The target is a head decoration protein from an unclassified Stenotrophomonas.

Target sequence: ELVVLPAGQGVLPAGALLKADNTAAEDGAEAVKVLYGAVDTGDPGTSLPSKGTAVVRDAEVFGEMLSYGDATDDQKLLSALSLAESGIIVRWTKKPVASNAA

Starting minibinder: SLRDRREDIEMLIRPGGDLGFHIRILRRLARLARDDPEAVRDINRIIREIQRGNLRAAVRIADRLARRERRRGRRRRIIIRIRIQ

The two are predicted to dock like this:
């Protein structure tokens, strides 16, 4: 699905998690879409929006293909559950385990 | 079809540790199970027992939910496995 990405978020990589307003989801709990290909939205202060393609429903993705940055295993699981509410199923080669040991 | 999905979540709990993400994960599972009131009740009970520090009770409830979910054979089902370290 075509999405209009707000300006000033820098380069959003392929597999970036998006909120409903097409901004990057910093907390996985708000993730509802997955950016298909990388998009340069410009530096902070840029006013020109960009266009991209996102997975928004009825899809299955591998968790290893998502761009999480420095997310913990707990945050990765939370994002997967949030995406599941949108109909995007995250599969894993090695599933994260929720743990408070860190 | 992508409708044949399962949520199989493993939780490793160290007593005395921060459980904030565990509770957030459980709340999401309850939302995913919203068409099954019995599952929602079990998940909410797991949250309450964890918040009270009754980790063994949370394990028992999670195991009961998992056994019921496996028996039902539903295409979308919620399995929660809790282990105490």
């Amino acid at each position: 699905e075509l999405v209009v990405l707000p300006a000033g978020q820098g380069v959003l990589p392929a597999g970036a998690l998006l909120k409903a307003d097409n901004t990057a989801a910093e907390d996985g709990a708000e993730a509802v879409k997955v950016l298909y290909g990388a998009v340069d939205t410009g530096d902070p202060g840029t006013s020109l929006p960009s266009k991209g393609t996102a997975v928004v429903r009825d899809a299955e993705v591998f968790g290893e293909m998502l761009s999480y940055g420095d997310a913990t295993d707990d945050q990765k699981l939370l994002s997967a559950l949030s995406l599941a509410e949108s109909g995007i199923i995250v599969r894993w080669t090695k599933k994260p385990v929720a743990s408070n040991a860190a | 079809s992508l409708r044949d999905r399962r949520e199989d979540i493993e939780m490793l709990i160290r007593p005395g540790g921060d459980l904030g993400f565990h509770i957030r994960i459980l709340r999401r599972l309850a939302r995913l199970a919203r068409d099954d009131p019995e599952a929602v009740r079990d998940i909410n009970r797991i949250i309450r027992e964890i918040q009270r520090g009754n980790l063994r009770a949370a394990v028992r409830i999670a195991d009961r939910l998992a056994r019921r979910e496996r028996r039902r054979g539903r295409r979308r089902r919620i399995i929660i496995r809790i282990r105490i370290q």

All structures and outcomes here are computed predictions, and none has been confirmed by experiment.

## Candidate 1

Q: How do D8Y in the binder's first strand and I25V in its first helix affect the starting design?

A: The predicted effect is negative, so the starting design remains the parent, the best design so far. Originally, D8 hydrogen-bonds through its backbone to target K95, and I25 rests against target L77, L78 and L81. Valine may cover these leucines less well, but the candidate cannot be placed reliably.

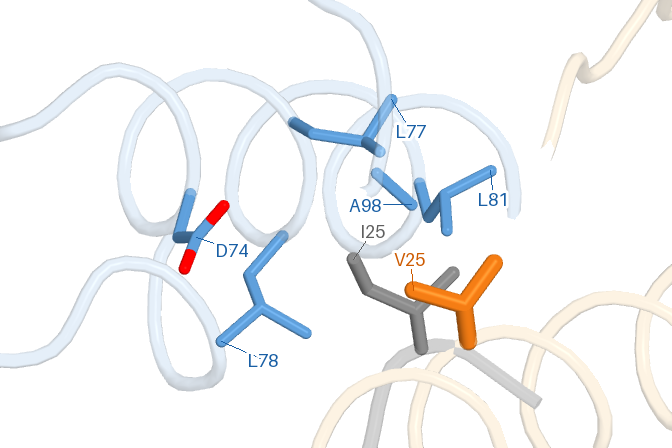
I25V, with the old side chain gray, the new one orange, and target residues including L77, L78 and L81 blue. Dashes in these pictures mark polar contacts in a single prediction; the text follows the consensus of the predictions, so the two can differ.

## Candidate 2

Q: What happens when I25V comes with the loop substitution R5Q?

A: The candidate is inferior by the score. The parent's R5 touches target I89, but the new contacts are uncertain. Suspicion falls on the recurring valine, although it is not tested alone.

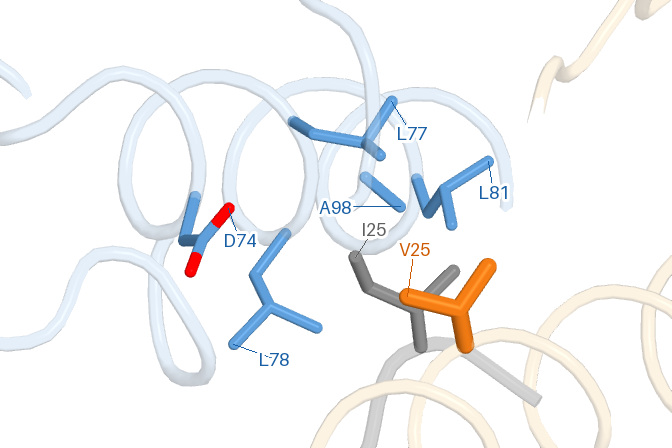
I25V beside target D74, L77, L78 and L81.

## Candidate 3

Q: What do E7W in the strand and H22W in the helix do?

A: The modelled interaction gets much weaker. In the parent, E7 lies against target L81, and H22 against target A98, S99 and N100. No dependable arrangement emerges, perhaps because tryptophan is too bulky for one or both sites.

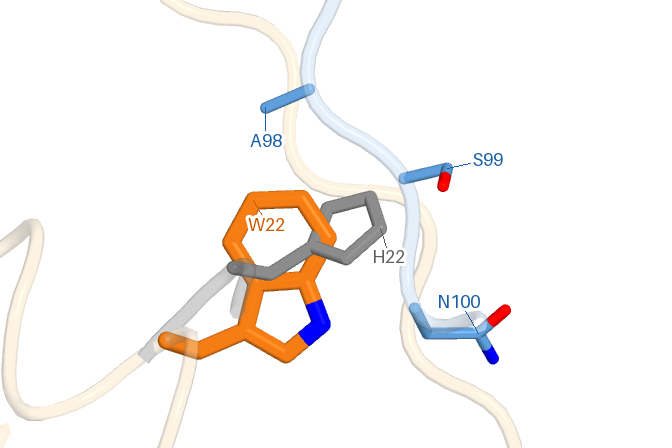
H22W near target A98, S99 and N100.

## Candidate 4

Q: How does R5W with the helix substitution R24Q compare?

A: It is about level by the score, and the parent stays. W5 loses the contact with target I89. Q24 still touches target L78 but gives up the salt bridge to target D27, while binder E7 gains one to target K95. These changes may offset each other.

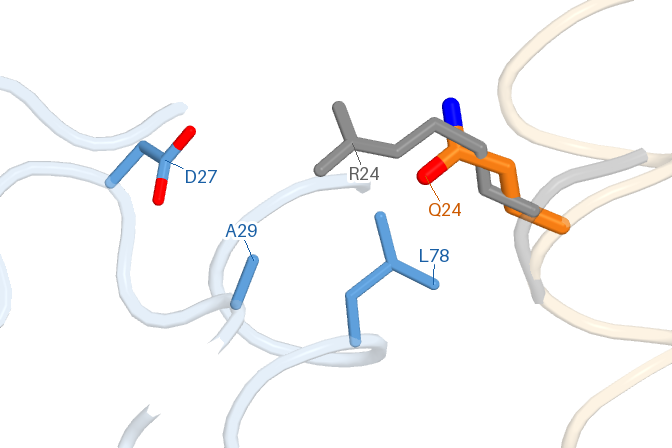
R24Q with target D27, A29 and L78.

## Candidate 5

Q: What follows from pairing the strand substitution E10N with I25V?

A: The predicted effect is strongly negative. The parent's E10 leans on target V97 and shares a backbone hydrogen bond with target A98. Asparagine could in principle keep that bond, but the candidate's placement is unresolved, as is each substitution's share of the loss.

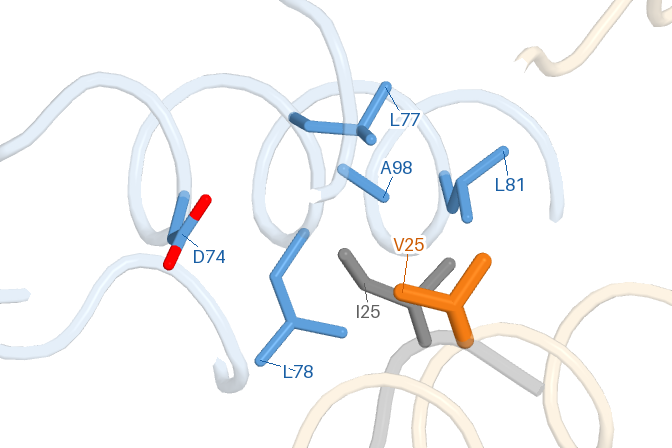
I25V facing target L77, L78 and L81.

## Candidate 6

Q: How does the binder fare with L12V in the strand and the charge reversal R24E?

A: The modelled interaction is essentially unchanged, and neither is kept. V12 retains the backbone bond to target A98 but loses leucine's contacts with target V97 and S99, and binder H22 slips off A98. E24 keeps target L78 without bridging to target D27, again suggesting that this bridge is dispensable.

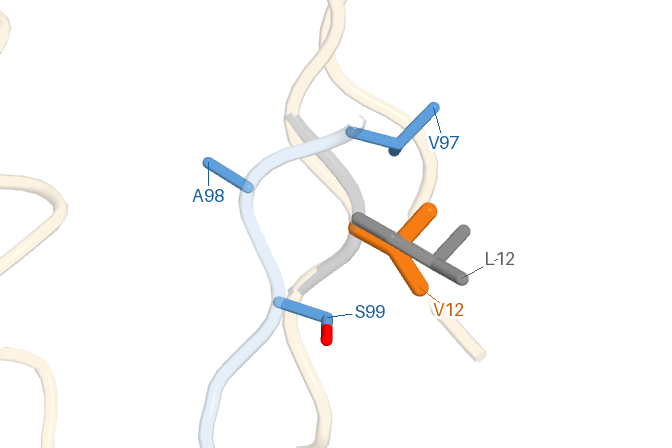
L12V alongside target V97, A98 and S99.

## Candidate 7

Q: What is the effect of L12N together with R28K in the helix?

A: The predicted effect is positive, and both enter the parent. N12 holds the backbone bond to target A98 and the contact with S99, letting go of V97. Like arginine, K28 hydrogen-bonds to the target's A29 backbone, bridges to E85 and touches L81 and S82, but it trades packing against A29 for L78. Asparagine may suit the partly polar target loop, or lysine may fit the target helix better; the pair cannot be separated.

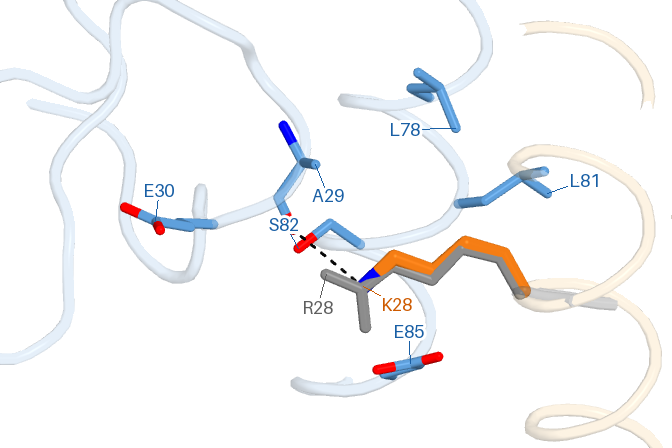
R28K among target A29, L78, L81, S82 and E85.

## Candidate 8

Q: How do the helix substitutions L19F and I25K perform?

A: They are far inferior by the score. The parent's L19 only grazes target N100, while I25 meets target L77 and L81. A charge may be hard to accommodate in these particular surroundings, but there is no trustworthy complex to confirm that or to clear L19F.

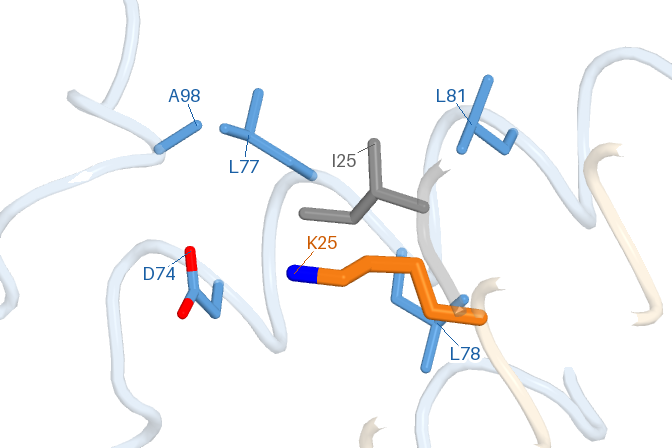
I25K near target D74, L77, L78 and L81.

## Candidate 9

Q: What if I25K comes with the loop substitution L2I?

A: The modelled interaction becomes much weaker. The parent's L2 touches target D58 and E60, and neither new side chain can be located with confidence. Since L2I is chemically mild, lysine seems the likelier cause, at least with this parent's neighbouring residues.

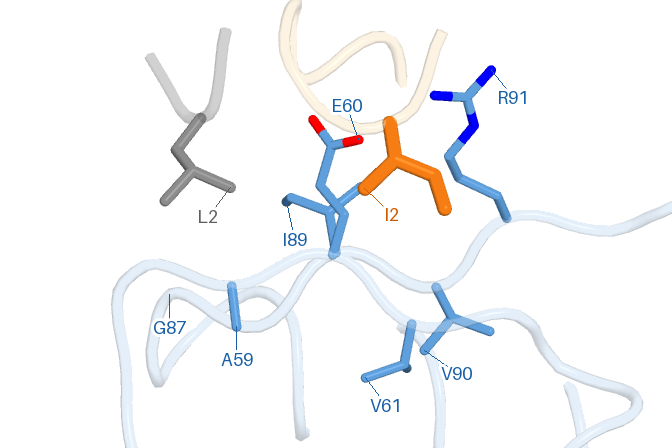
L2I laid onto the parent's pose, near target A59, E60, I89 and R91.

## Candidate 10

Q: What comes of combining L2I with R5Y?

A: This candidate is superior by the score and becomes the parent. I2 leaves target D58 and E60 and finds no lasting partner. R5 has no consistent contact in the outgoing parent, whereas Y5 lies against target A84 and I89. Binder E7 also gains a salt bridge to target K95, while binder N12 loses target S99. An aromatic ring covering a nonpolar patch plausibly explains the gain, though R5Y is not isolated.

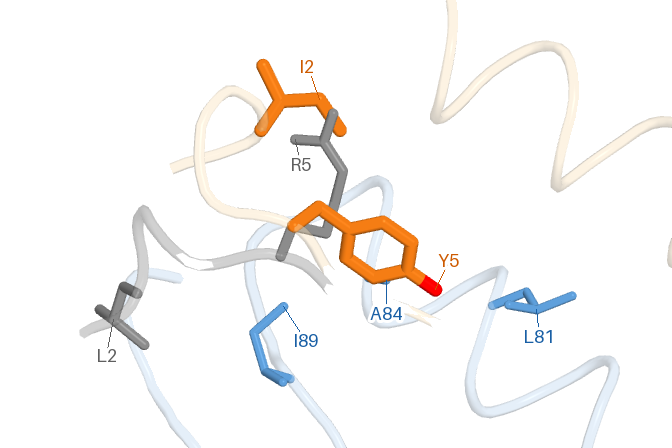
L2I and R5Y with target L81, A84 and I89, the old binder laid onto the new pose.

## Candidate 11

Q: How does I25K fare with F21L, one helical turn away?

A: The modelled interaction gets much stronger, and both are carried forward. Where F21 spans target D74, Q75 and L78, L21 touches only D74. K25 keeps isoleucine's contacts with target L77, L78 and L81 and adds a salt bridge to D74. Elsewhere, binder I9 meets target L77, binder N12 regains target S99, and binder H22 hydrogen-bonds to the target's N100 backbone, although binder L32 loses target L81.

Both candidates with K25 beside F21 do badly, so the smaller leucine may give lysine room to lay its hydrocarbon stem across the target leucines and reach the aspartate. F21L could also help in its own right.

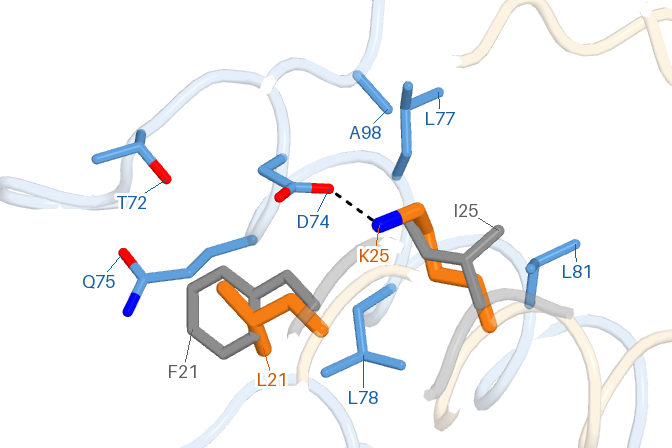
I25K and F21L with target D74, Q75, L77, L78 and L81.

## Candidate 12

Q: What do L21V and K28H do to the parent?

A: Their predicted effect is strongly negative. Histidine is shorter than lysine and mostly neutral, so it may fail to link the target's A29 backbone and E85. Valine favors helices less than leucine and may miss target D74. Without a reliable placement, both explanations are tentative.

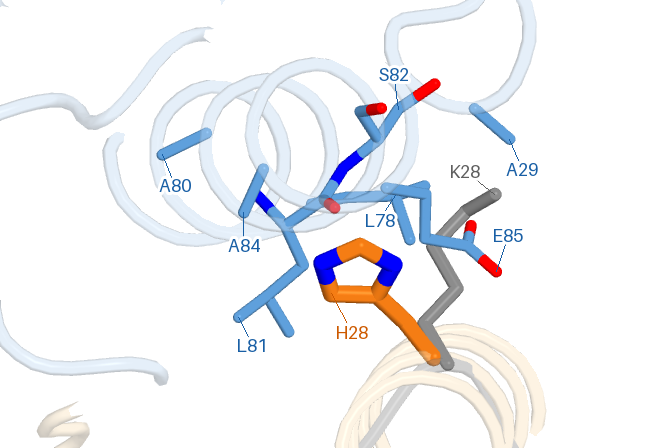
K28H laid onto the parent's pose, near target A29, L81, S82 and E85.

## Candidate 13

Q: How do the loop substitutions I2G and G17D compare?

A: By the score, the pair is far inferior. The parent's I2 merely brushes target A84 and I89, as G17 does target N100 to A102. Such faint contacts do not explain the loss, and the new ones are unknown.

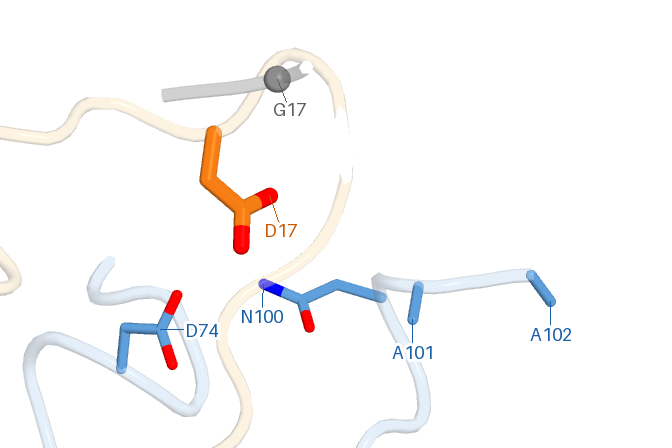
G17D near target D74, N100, A101 and A102.

## Candidate 14

Q: What results from E10F in the strand and D18F in a loop?

A: A much weaker modelled interaction results. The parent's E10 adjoins target V97 and A98, while D18 hardly reaches target N100 and A101. Replacing acids with large hydrophobic rings may disturb the strand pairing or loop shape, but no clear binding arrangement is predicted.

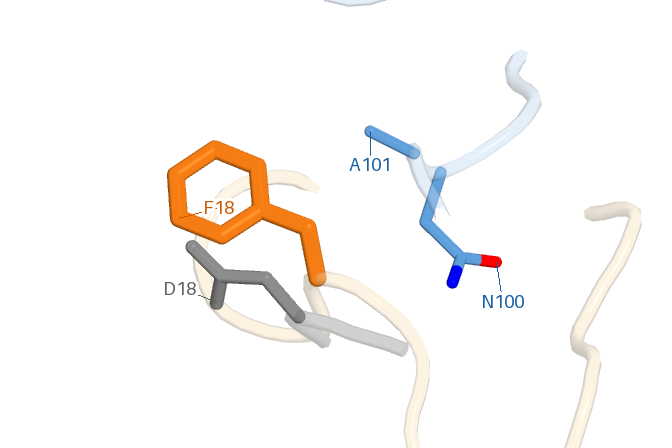
D18F laid onto the parent's pose, beside target N100 and A101.

## Candidate 15

Q: What about E10Y with the helix substitution R31D?

A: The predicted effect is large and negative. The parent's R31 forms a salt bridge with target E85, which aspartate would probably repel. Tyrosine may also fit poorly beside target V97, though the complex is too uncertain to tell.

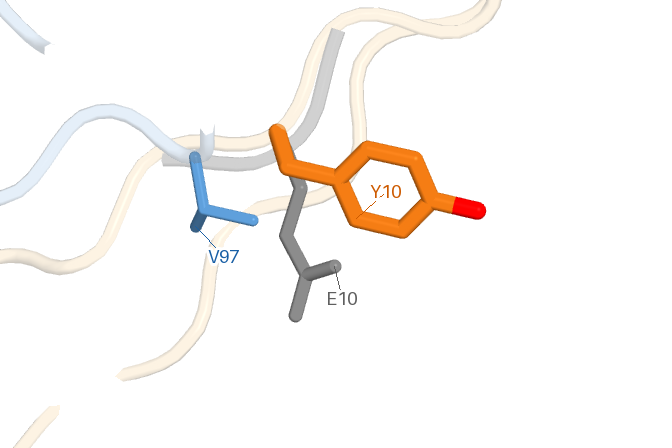
E10Y laid onto the parent's pose, next to target V97.

## Candidate 16

Q: How does the parent respond to Y5F and R31I?

A: The candidate is far inferior by the score. F5 keeps target A84 but loses I89, and I31 touches target E85 without the salt bridge. Binder L32 regains target L81, while binder K28 loses target L78. The missing charge pair and the reduced ring contact may both contribute.

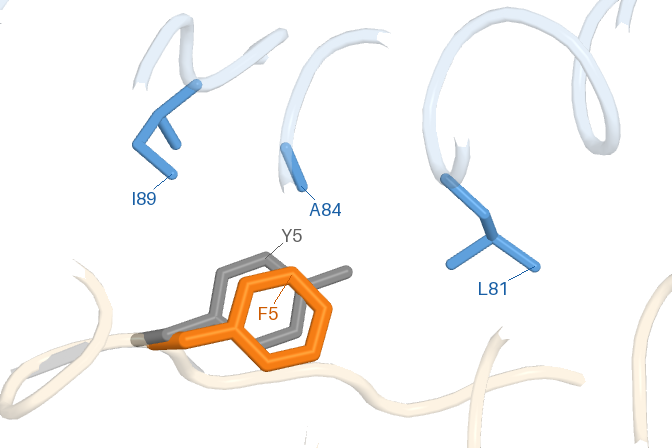
Y5F with target L81, A84 and I89.

## The final design

Candidate 11 is the best overall and far superior to the start by the score, with a confidently predicted interface. It carries L2I, R5Y, L12N, F21L, I25K and R28K.

Final sequence: SIRDYREDIEMNIRPGGDLGLHIRKLRKLARLARDDPEAVRDINRIIREIQRGNLRAAVRIADRLARRERRRGRRRRIIIRIRIQ

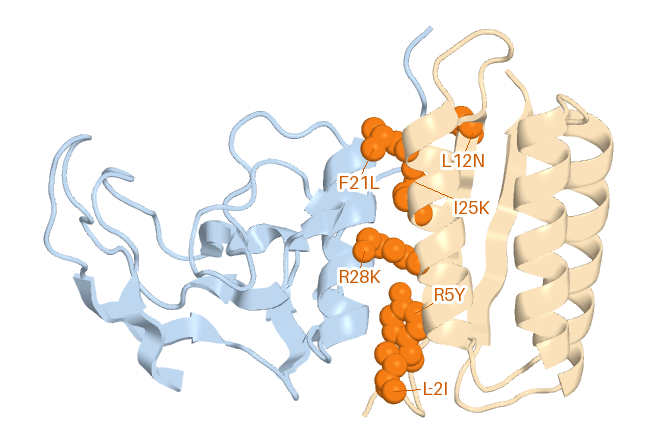
The final complex, with the target pale blue, the binder pale orange, and side chains that differ from the start as orange spheres.

The predictions favor a binder helix that covers target L77, L78 and L81 while long, positive side chains reach the flanking acids: binder K25 to target D74, and binder K28 and R31 to target E85. K25 is favored with leucine at binder position 21, but not in the candidates retaining phenylalanine. The salt bridge from binder R24 appears optional.

They also favor a strand that pairs with the target's A98 backbone through binder E10 and N12, with no need for a hydrophobic side chain at position 12. Binder H22 supplies hydrogen bonds to target N100, binder E7 an acid for target K95, and binder Y5 a ring over target A84 and I89.

Within the limits of paired substitutions, the predictions argue against valine at binder position 25, large aromatics at 7, 10, 18 or 22, and removing the positive charge at 28 or 31.